# An antibody Fv against a DUF3227 domain

The starting design was an antibody Fv set against a DUF3227 domain-containing protein from a Candidatus Bathyarchaeota archaeon. All structures and outcomes came from computation, and none was confirmed by experiment.

Target sequence: MTETEELFNNILIEAIDEGLLILSESGREVVYFHLHNFYGLKKEDIPKNLVTFLNCIRKIFGSGAFVIEKSIIRTLYKKIGLEFSEKEEYDFIKCLDALKEHFRKGL

Starting design: VH: QVQLVQSGAEVKKPGSSVKVSCKASGYTFTDGSINWVRQAPGQGLEWMGRVKPKNGETDYAEKFKKRVTITADKSTSTAYMELSSLRSEDTAVYYCARPPGNAVYLAYWGQGTLVTVSS VL: EIVLTQSPDFQSVTPKEKVTITCSANSAIYFVYWYQQKPDQSPKLWVHGLGRLESGVPSRFSGSGSGTDFTLTINSLEAEDAATYYCHHANDIPQTFGGGTKVEIK

Predicted complex (target, then binder):
């Protein structure tokens, strides 16, 4: 893993932290507890297991997961220096893959 | 090649308005934003705001929000910055600048437009 | 609002000597961008947020830093490097620039 990839993953973890705060601090911690205990996924490993994370969120929140997903994407765009559009639909996995590639190219 | 060509220098009286144009060429005009940055004589760079030509969304620095209007005309690939209620401290070179795509760094700059506000 | 404080405001440096310019943010950010401006010219993008040099920028330039402290370095000053350098962030609205650092040849 390059230093650039490590930096992106750290930024992504921060964006997930902030994006989950729409659930309150307690709600966020319950999500992390659930990920760990039911999916075997630690917070620091989420960037390498995004599909598992997404599946967990969608299972817990159903259609409400969309709000969380968009909040994370919005936060990540801001942190890596890209303009976010509230009018666009975002596919969580495709979006994060594209952002990782953009970041690797040096922004 | 990307070019941003601005309208010419202007001399204005206090209390009036100025509208500076920025004609873009060499890229898809709806890709990314057009930003406005000014520089008073002997001073640093000050970001004023931006417009996204694709949908007309704007962001303004709070300092200018009540006096600035930034627009884009897709049919002419031209952005505009209008500053009203001019004061002598608004004397500056006004630049338009843009990032490539939807990035935020300002890779392309216009030549600048000197606006002088004096009585 | 994020304030970028550049230091020093001015430095006069002997040719071939190292130049160090600092840019300090009043809250943590991931990147600053660096611009070079010569008298009567528009600013030019010079160094990207992860230290990537803009096309045509000599390898004697480098950018580094994270959090609140960022540095632009010229490891051996050349005559054509005399200019004013600005750091810039776009982490939040408003975007802001540092106050500039004027570099002259001694």
């Amino acid at each position: 893993m390059t230093e650039t990839e490590e930096l992106f993953n750290n930024i992504l973890i921060e964006a997930i932290d902030e994006g989950l705060l729409i659930l309150s601090e307690s709600g966020r911690e319950v999500v992390y507890f659930h990920l760990h205990n039911f999916y075997g996924l630690k917070k620091e490993d989420i960037p390498k297991n995004l599909v598992t994370f997404l599946n967990c969120i969608r299972k817990i929140f159903g259609s409400g997961a969309f709000v969380i997903e968009k909040s994370i994407i919005r936060t990540l765009y801001k942190k890596i220096g890209l303009e976010f559009s509230e009018k666009e639909e975002y596919d969580f996995i495709k979006c994060l893959d594209a952002l990782k590639e953009h970041f690797r190219k040096g922004l | 090649q990307v070019q941003l060509v601005q309208s010419g220098a202007e001399v204005k009286k206090p209390g009036s308005s100025v509208k500076v144009s920025c004609k873009a060429s060499g890229y898809t005009f709806t890709d990314g934003s057009i930003n406005w940055v000014r520089q008073a004589p002997g001073q640093g760079l000050e970001w004023m705001g931006r417009v996204k030509p694709k949908n007309g969304e704007t962001d303004y620095a709070e300092k200018f929000k009540k006096r600035v209007t930034i627009t884009a005309d897709k049919s002419t690939s031209t952005a505009y910055m209008e500053l009203s209620s001019l004061r002598s401290e608004d004397t500056a070179v006004y630049y338009c600048a843009r990032p490539p795509g939807n990035a935020v760094y300002l890779a392309y700059w216009g030549q600048g437009t000197l606006v002088t506000v004096s009585s | 609002e994020i304030v970028l404080t550049q230091s020093p405001d001015f430095q006069s440096v002997t040719p071939k000597e190292k130049v160090t310019i600092t840019c300090s943010a009043n809250s943590a950010i991931y990147f600053v961008y660096w611009y070079q401006q010569k008298p009567d010219q528009s600013p030019k993008l010079w160094v990207h947020g992860l230290g990537r040099l803009e096309s045509g920028v000599p390898s004697r330039f480098s950018g580094s830093g994270s959090g609140t402290d960022f540095t632009l370095t010229i490891n051996s000053l050349e005559a054509e490097d005399a200019a004013t350098y600005y750091c810039h962030h776009a982490n939040d609205i408003p975007q802001t620039f540092g106050g500039g650092t004027k570099v002259e040849i001694k």

Binder residues carry H: or L: for the heavy or light chain, and unprefixed residues belong to the target. Numbering is sequential along each chain.

The heavy chain lay along the target loop from Gly81 to Glu88. H:Ser33 hydrogen-bonded to Glu83, while H:Arg50 and H:Lys54 formed salt bridges with Glu83 and Glu88, respectively. In CDR-H3, H:Asn102 and H:Val104 paired their backbones with Glu83 and Gly81. The light chain covered the neighboring helices, with L:Tyr30 against Ile11, Glu14 and Lys79, and L:Asp92 salt-bridged to Lys78.

Each variant was made from the reference, the best design up to that point, and compared with it.

## The light chain beside Lys79

Adding L:L50R in CDR-L2 was predicted to make binding tighter. Leucine had rested on Phe103 and Leu107, whereas arginine hydrogen-bonded to the backbone of Lys79. Its long reach and hydrogen-bond donors probably suited this site, although several other contacts also rearranged. This variant became the reference.

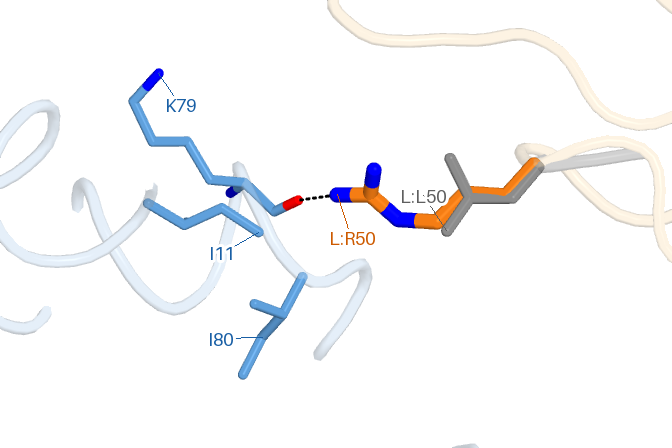
L:L50R near Ile11, Lys79 and Ile80, with the old binder laid onto the new pose; in the close-ups, old side chains are gray, new ones orange and target residues blue. Here and below, any dashes link polar atoms that lie close in one sampled model; the description keeps to bonds found in a majority of the models.

With L:F31V in CDR-L1, the modelled association seemed to hold at about the same level. Phenylalanine had lain against Lys79 and Gly81, but valine only grazed Lys78 and Lys79. The binder shifted, losing hydrogen bonds along the target loop while gaining a salt bridge from H:Lys52 to Glu83. These changes may have offset one another. The reference kept L:Phe31.

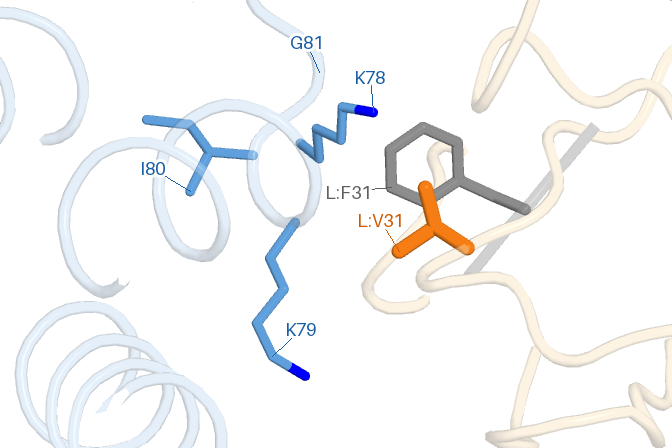
L:F31V beside target residues Lys78 to Gly81.

## The heavy chain along the target loop

The H:V104R variant was predicted to engage the target far less strongly than the reference. Valine had fitted against Gly81, Leu82 and Glu83, but with arginine no reliable arrangement of the complex emerged. A long, charged side chain may not fit where the two backbones approach so closely. It was discarded.

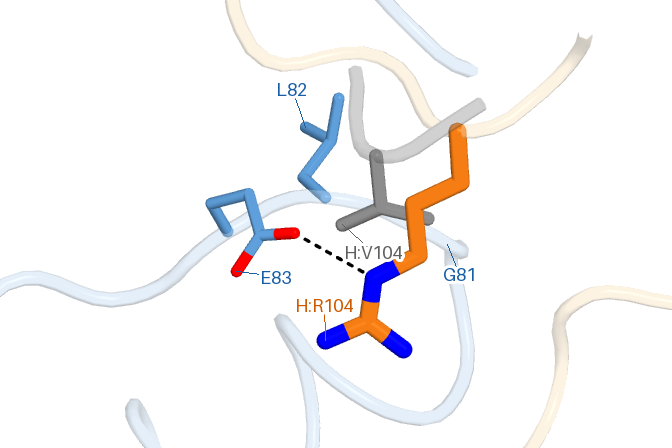
H:V104R with Gly81, Leu82 and Glu83.

Adding H:N55I in CDR-H2 together with H:P99V in CDR-H3 was expected to make binding much weaker. The asparagine had only brushed Ser85, Lys87 and Glu88, and the proline Glu83, yet the variant could not be placed with confidence. Losing proline might have altered the shape of CDR-H3, but either replacement could have been responsible. Neither was kept.

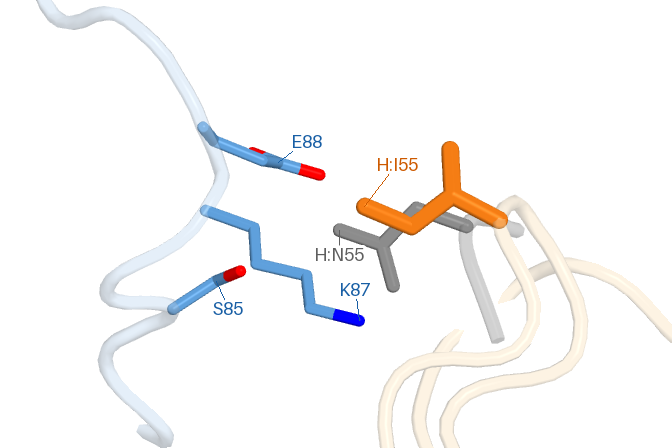
H:N55I near Ser85, Lys87 and Glu88, with the variant laid onto the earlier design's pose.

With H:N55W, the computed association improved. Where asparagine had made only glancing contact, tryptophan packed against Lys87, plausibly because a broad ring complements the hydrocarbon stem of lysine. Elsewhere, H:Ser33 gained a further hydrogen bond to Glu83, and L:Tyr30 settled against Ile11 and Glu14. This became the reference.

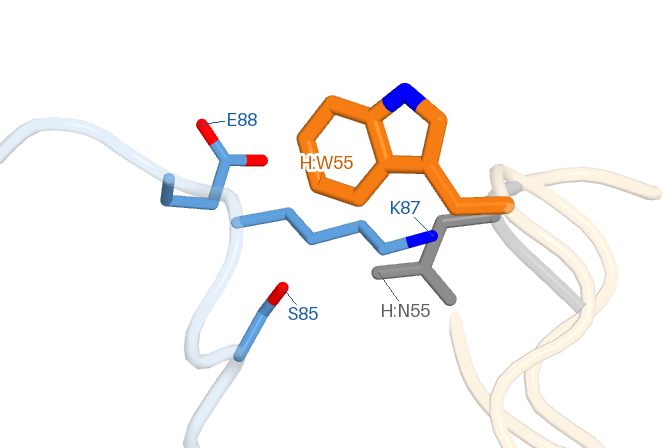
H:N55W near Ser85, Lys87 and Glu88, with the old binder laid onto the new pose.

The H:V104I variant engaged the target less strongly than the reference in the prediction. Isoleucine preserved valine's backbone bond to Gly81 and its packing on Gly81 and Leu82, and it also reached Glu83. These contacts did not explain the decline, though the extra bulk may have been unwelcome. Valine stayed.

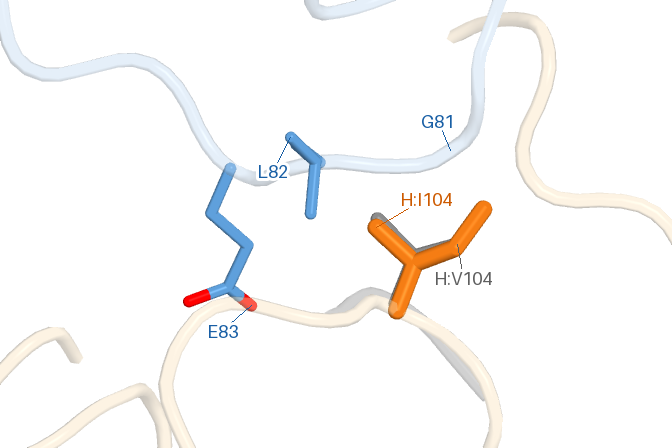
H:V104I against Gly81, Leu82 and Glu83.

Adding H:S33D in CDR-H1 was predicted to weaken binding greatly. Serine had hydrogen-bonded to Glu83, whereas aspartate put a negative charge beside that carboxylate. Repulsion was the likely cause, and the backbone bond from H:Val104 to Gly81 also disappeared. A new salt bridge from H:Lys52 to Glu83 did not compensate, and serine was retained.

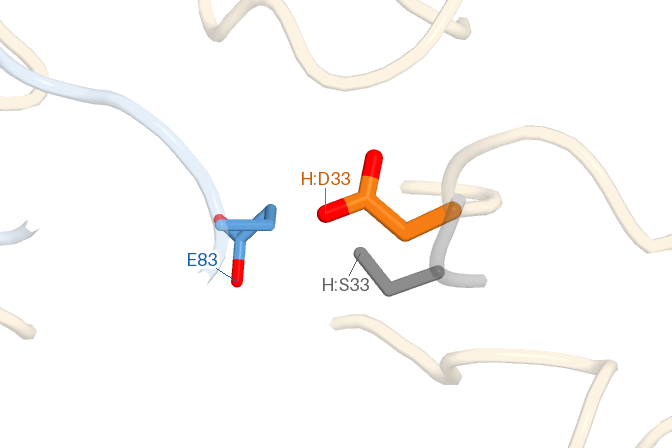
H:S33D next to Glu83.

With H:N102G and H:V104T together, the modelled association became stronger. Glycine maintained asparagine's backbone bond to Glu83. Threonine, close to valine in size, kept the backbone pairing with Gly81, added a side-chain hydrogen bond to that residue's backbone, and packed along Gly81 to Glu83. The hydroxyl offered a plausible explanation, but the gain could not be assigned to either replacement alone. Both entered the reference.

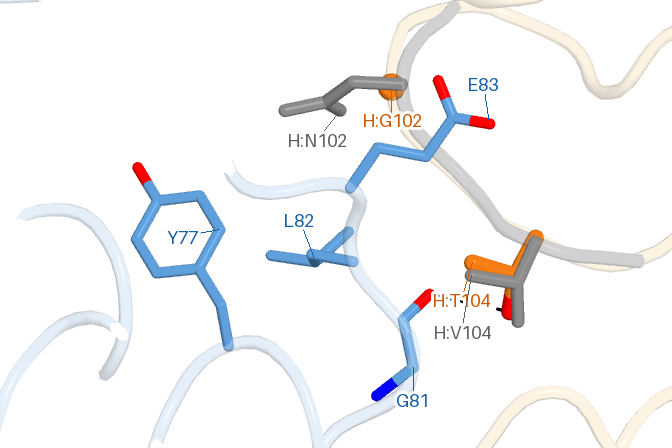
H:V104T and H:N102G with Tyr77, Gly81, Leu82 and Glu83.

The H:T104I variant was computed to engage the target less strongly than this new reference. Isoleucine retained the backbone pairing but lost the hydroxyl's bond and the contact with Leu82, while L:Tyr30 left Leu7, Ile11 and Glu14. Isoleucine had now trailed both valine and threonine, suggesting that size mattered here. Threonine remained.

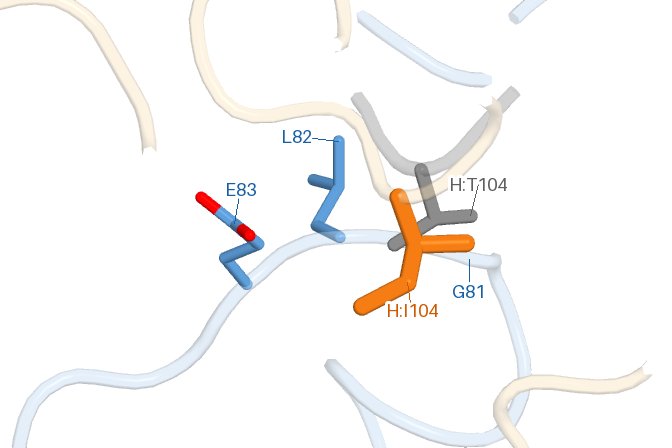
H:T104I beside Gly81, Leu82 and Glu83.

## CDR-L2 and CDR-L3

Adding L:R50Q was expected to loosen binding. In the current reference, arginine lay against Phe103 and hydrogen-bonded to its backbone. Glutamine merely skimmed Leu107, and L:Tyr30 moved toward Glu18 and Lys78. A shorter, neutral donor apparently could not substitute, so it was not adopted.

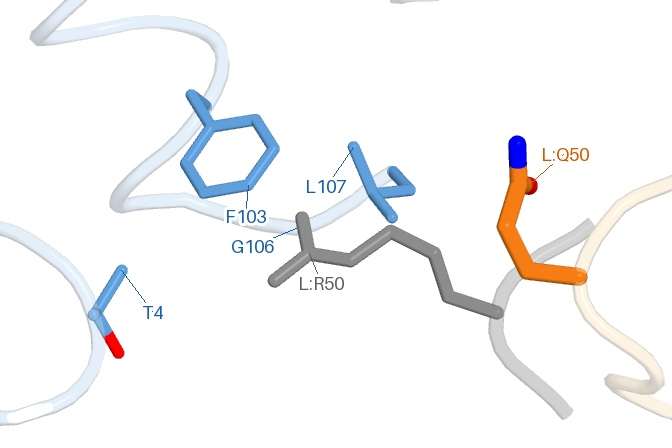
L:R50Q with Thr4, Phe103, Gly106 and Leu107.

With the reversion L:R50L, the predicted association deteriorated. Leucine made only faint contact with Phe103 and could offer no side-chain hydrogen bond. Arginine had thus been preferred to leucine in two backgrounds, reaching a different part of the target backbone in each, and it was kept.

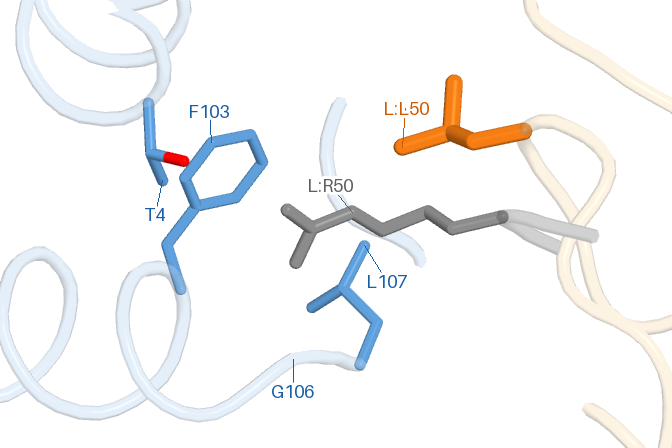
L:R50L with Thr4, Phe103, Gly106 and Leu107.

The variant combining L:N91K and L:D92A in CDR-L3 was predicted to engage the target far less strongly than the reference. Asparagine had lightly touched Lys78 and Lys79, and lysine did the same only with Lys78. By this stage L:Asp92 had no persistent target contact, and alanine made none either. The contacts did not account for so large a loss. Making the loop more positive near two target lysines may have been unfavorable, but the replacements were not tested separately. Both were dropped.

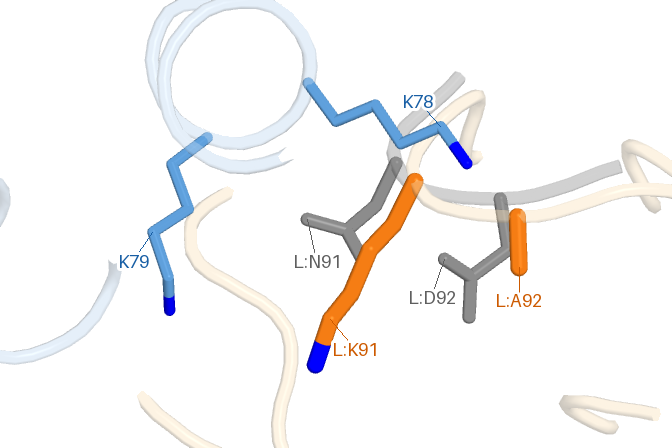
L:N91K and L:D92A with Lys78 and Lys79.

## The heavy chain from Gly81 to Glu88

Adding H:S33T was computed to make binding weaker. Although threonine also carries a hydroxyl, it lost serine's bonds to Glu83 and made no lasting contact. Bonds from CDR-H2 to Phe84, Ser85 and Glu88 vanished as well. The added methyl group may have disturbed a close fit, and serine stayed.

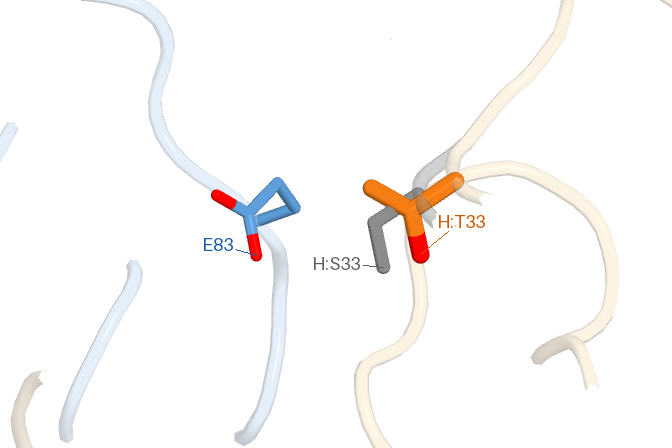
H:S33T near Glu83.

With H:W55S, the modelled association declined. Tryptophan in the reference both packed on Lys87 and hydrogen-bonded to Glu88. Serine, presumably too short, held on to neither and was rejected.

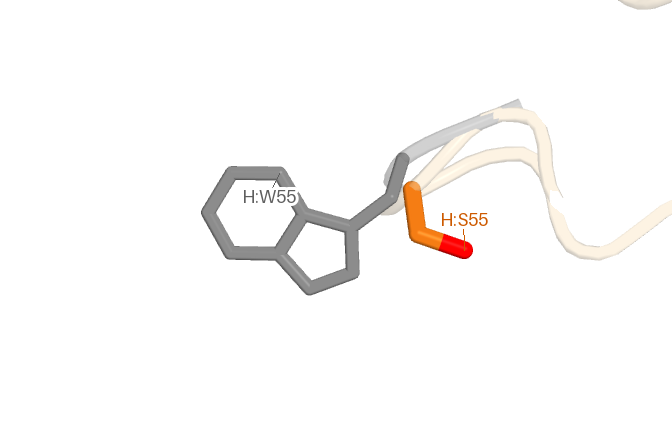
H:W55S, with the old binder laid onto the new pose and no target residue close enough to be drawn.

The H:T104R variant was expected to engage the target much less strongly than the reference. In place of threonine's close fit along Gly81 to Glu83, the prediction yielded no dependable binding geometry. This echoed the earlier arginine result and supported the idea of limited room. The reference was unchanged.

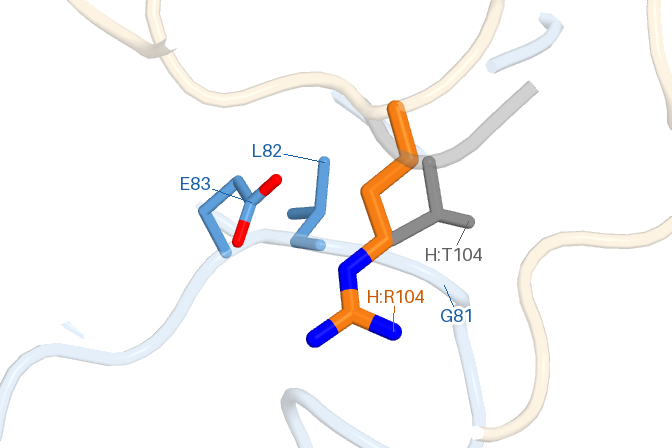
H:T104R with Gly81, Leu82 and Glu83.

Adding H:W55D was predicted to reduce affinity. Aspartate still touched Lys87 but formed no salt bridge with it, and the hydrogen bond to Glu88 was lost. A small acid probably supplied too little surface and was a poor neighbor for that glutamate. Tryptophan was retained.

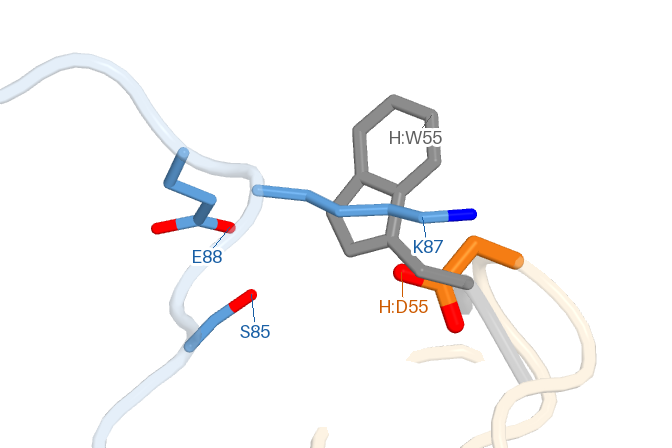
H:W55D near Ser85, Lys87 and Glu88.

## CDR-L1 on the helices

With L:Y30W, the computed association weakened. Tyrosine had packed against Leu7, Ile11 and Lys79 and hydrogen-bonded to Glu14. Tryptophan rested only on Lys78 and Lys79, suggesting that the larger ring could not reproduce tyrosine's combination of fit and hydroxyl placement. Tyrosine was kept.

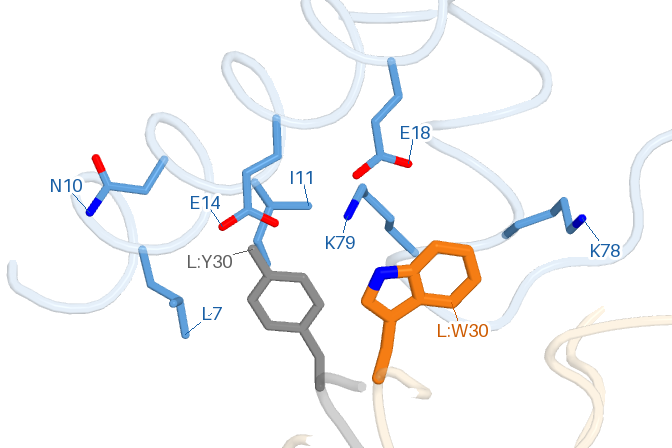
L:Y30W with Leu7, Ile11, Glu14, Lys78 and Lys79 among the surrounding target residues.

## What the predictions favored

The best design carried L:L50R, H:N55W, H:N102G and H:V104T. It was predicted to bind far better than the starting design, with moderate confidence in the modelled interface.

Final design: VH: QVQLVQSGAEVKKPGSSVKVSCKASGYTFTDGSINWVRQAPGQGLEWMGRVKPKWGETDYAEKFKKRVTITADKSTSTAYMELSSLRSEDTAVYYCARPPGGATYLAYWGQGTLVTVSS VL: EIVLTQSPDFQSVTPKEKVTITCSANSAIYFVYWYQQKPDQSPKLWVHGRGRLESGVPSRFSGSGSGTDFTLTINSLEAEDAATYYCHHANDIPQTFGGGTKVEIK

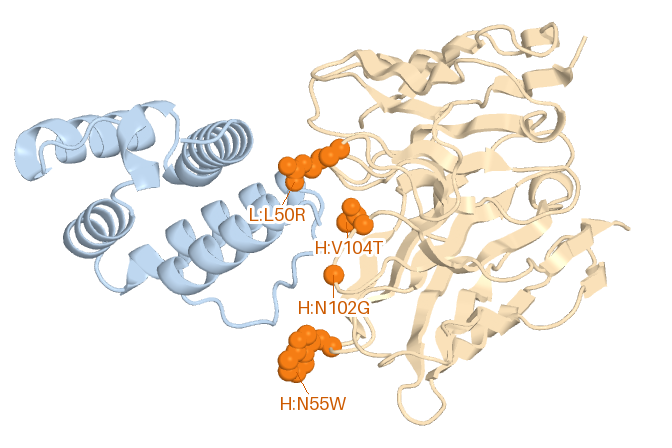
The final complex, with the target pale blue, the binder pale orange and the side chains that differ from the start as orange spheres.

Along the target loop, the predictions favored backbone pairing from H:102 and H:104, with glycine and threonine the best combination tried. Glu83 was best met by a small hydroxyl at H:33, accompanied by the H:Arg50 salt bridge. Lys87 and Glu88 favored a broad ring with a hydrogen-bond donor at H:55, flanked by H:Lys54 and H:Glu57. On the helices, the preferences were tyrosine at L:30 and arginine at L:50, long enough to reach the target backbone, while L:31 tolerated valine.

The predictions argued against an acid or a branched side chain at H:33, anything bulkier than valine or threonine at H:104, small residues at H:55 and tryptophan at L:30. They also disfavored the pairs H:N55I with H:P99V and L:N91K with L:D92A, whose individual effects remained unresolved.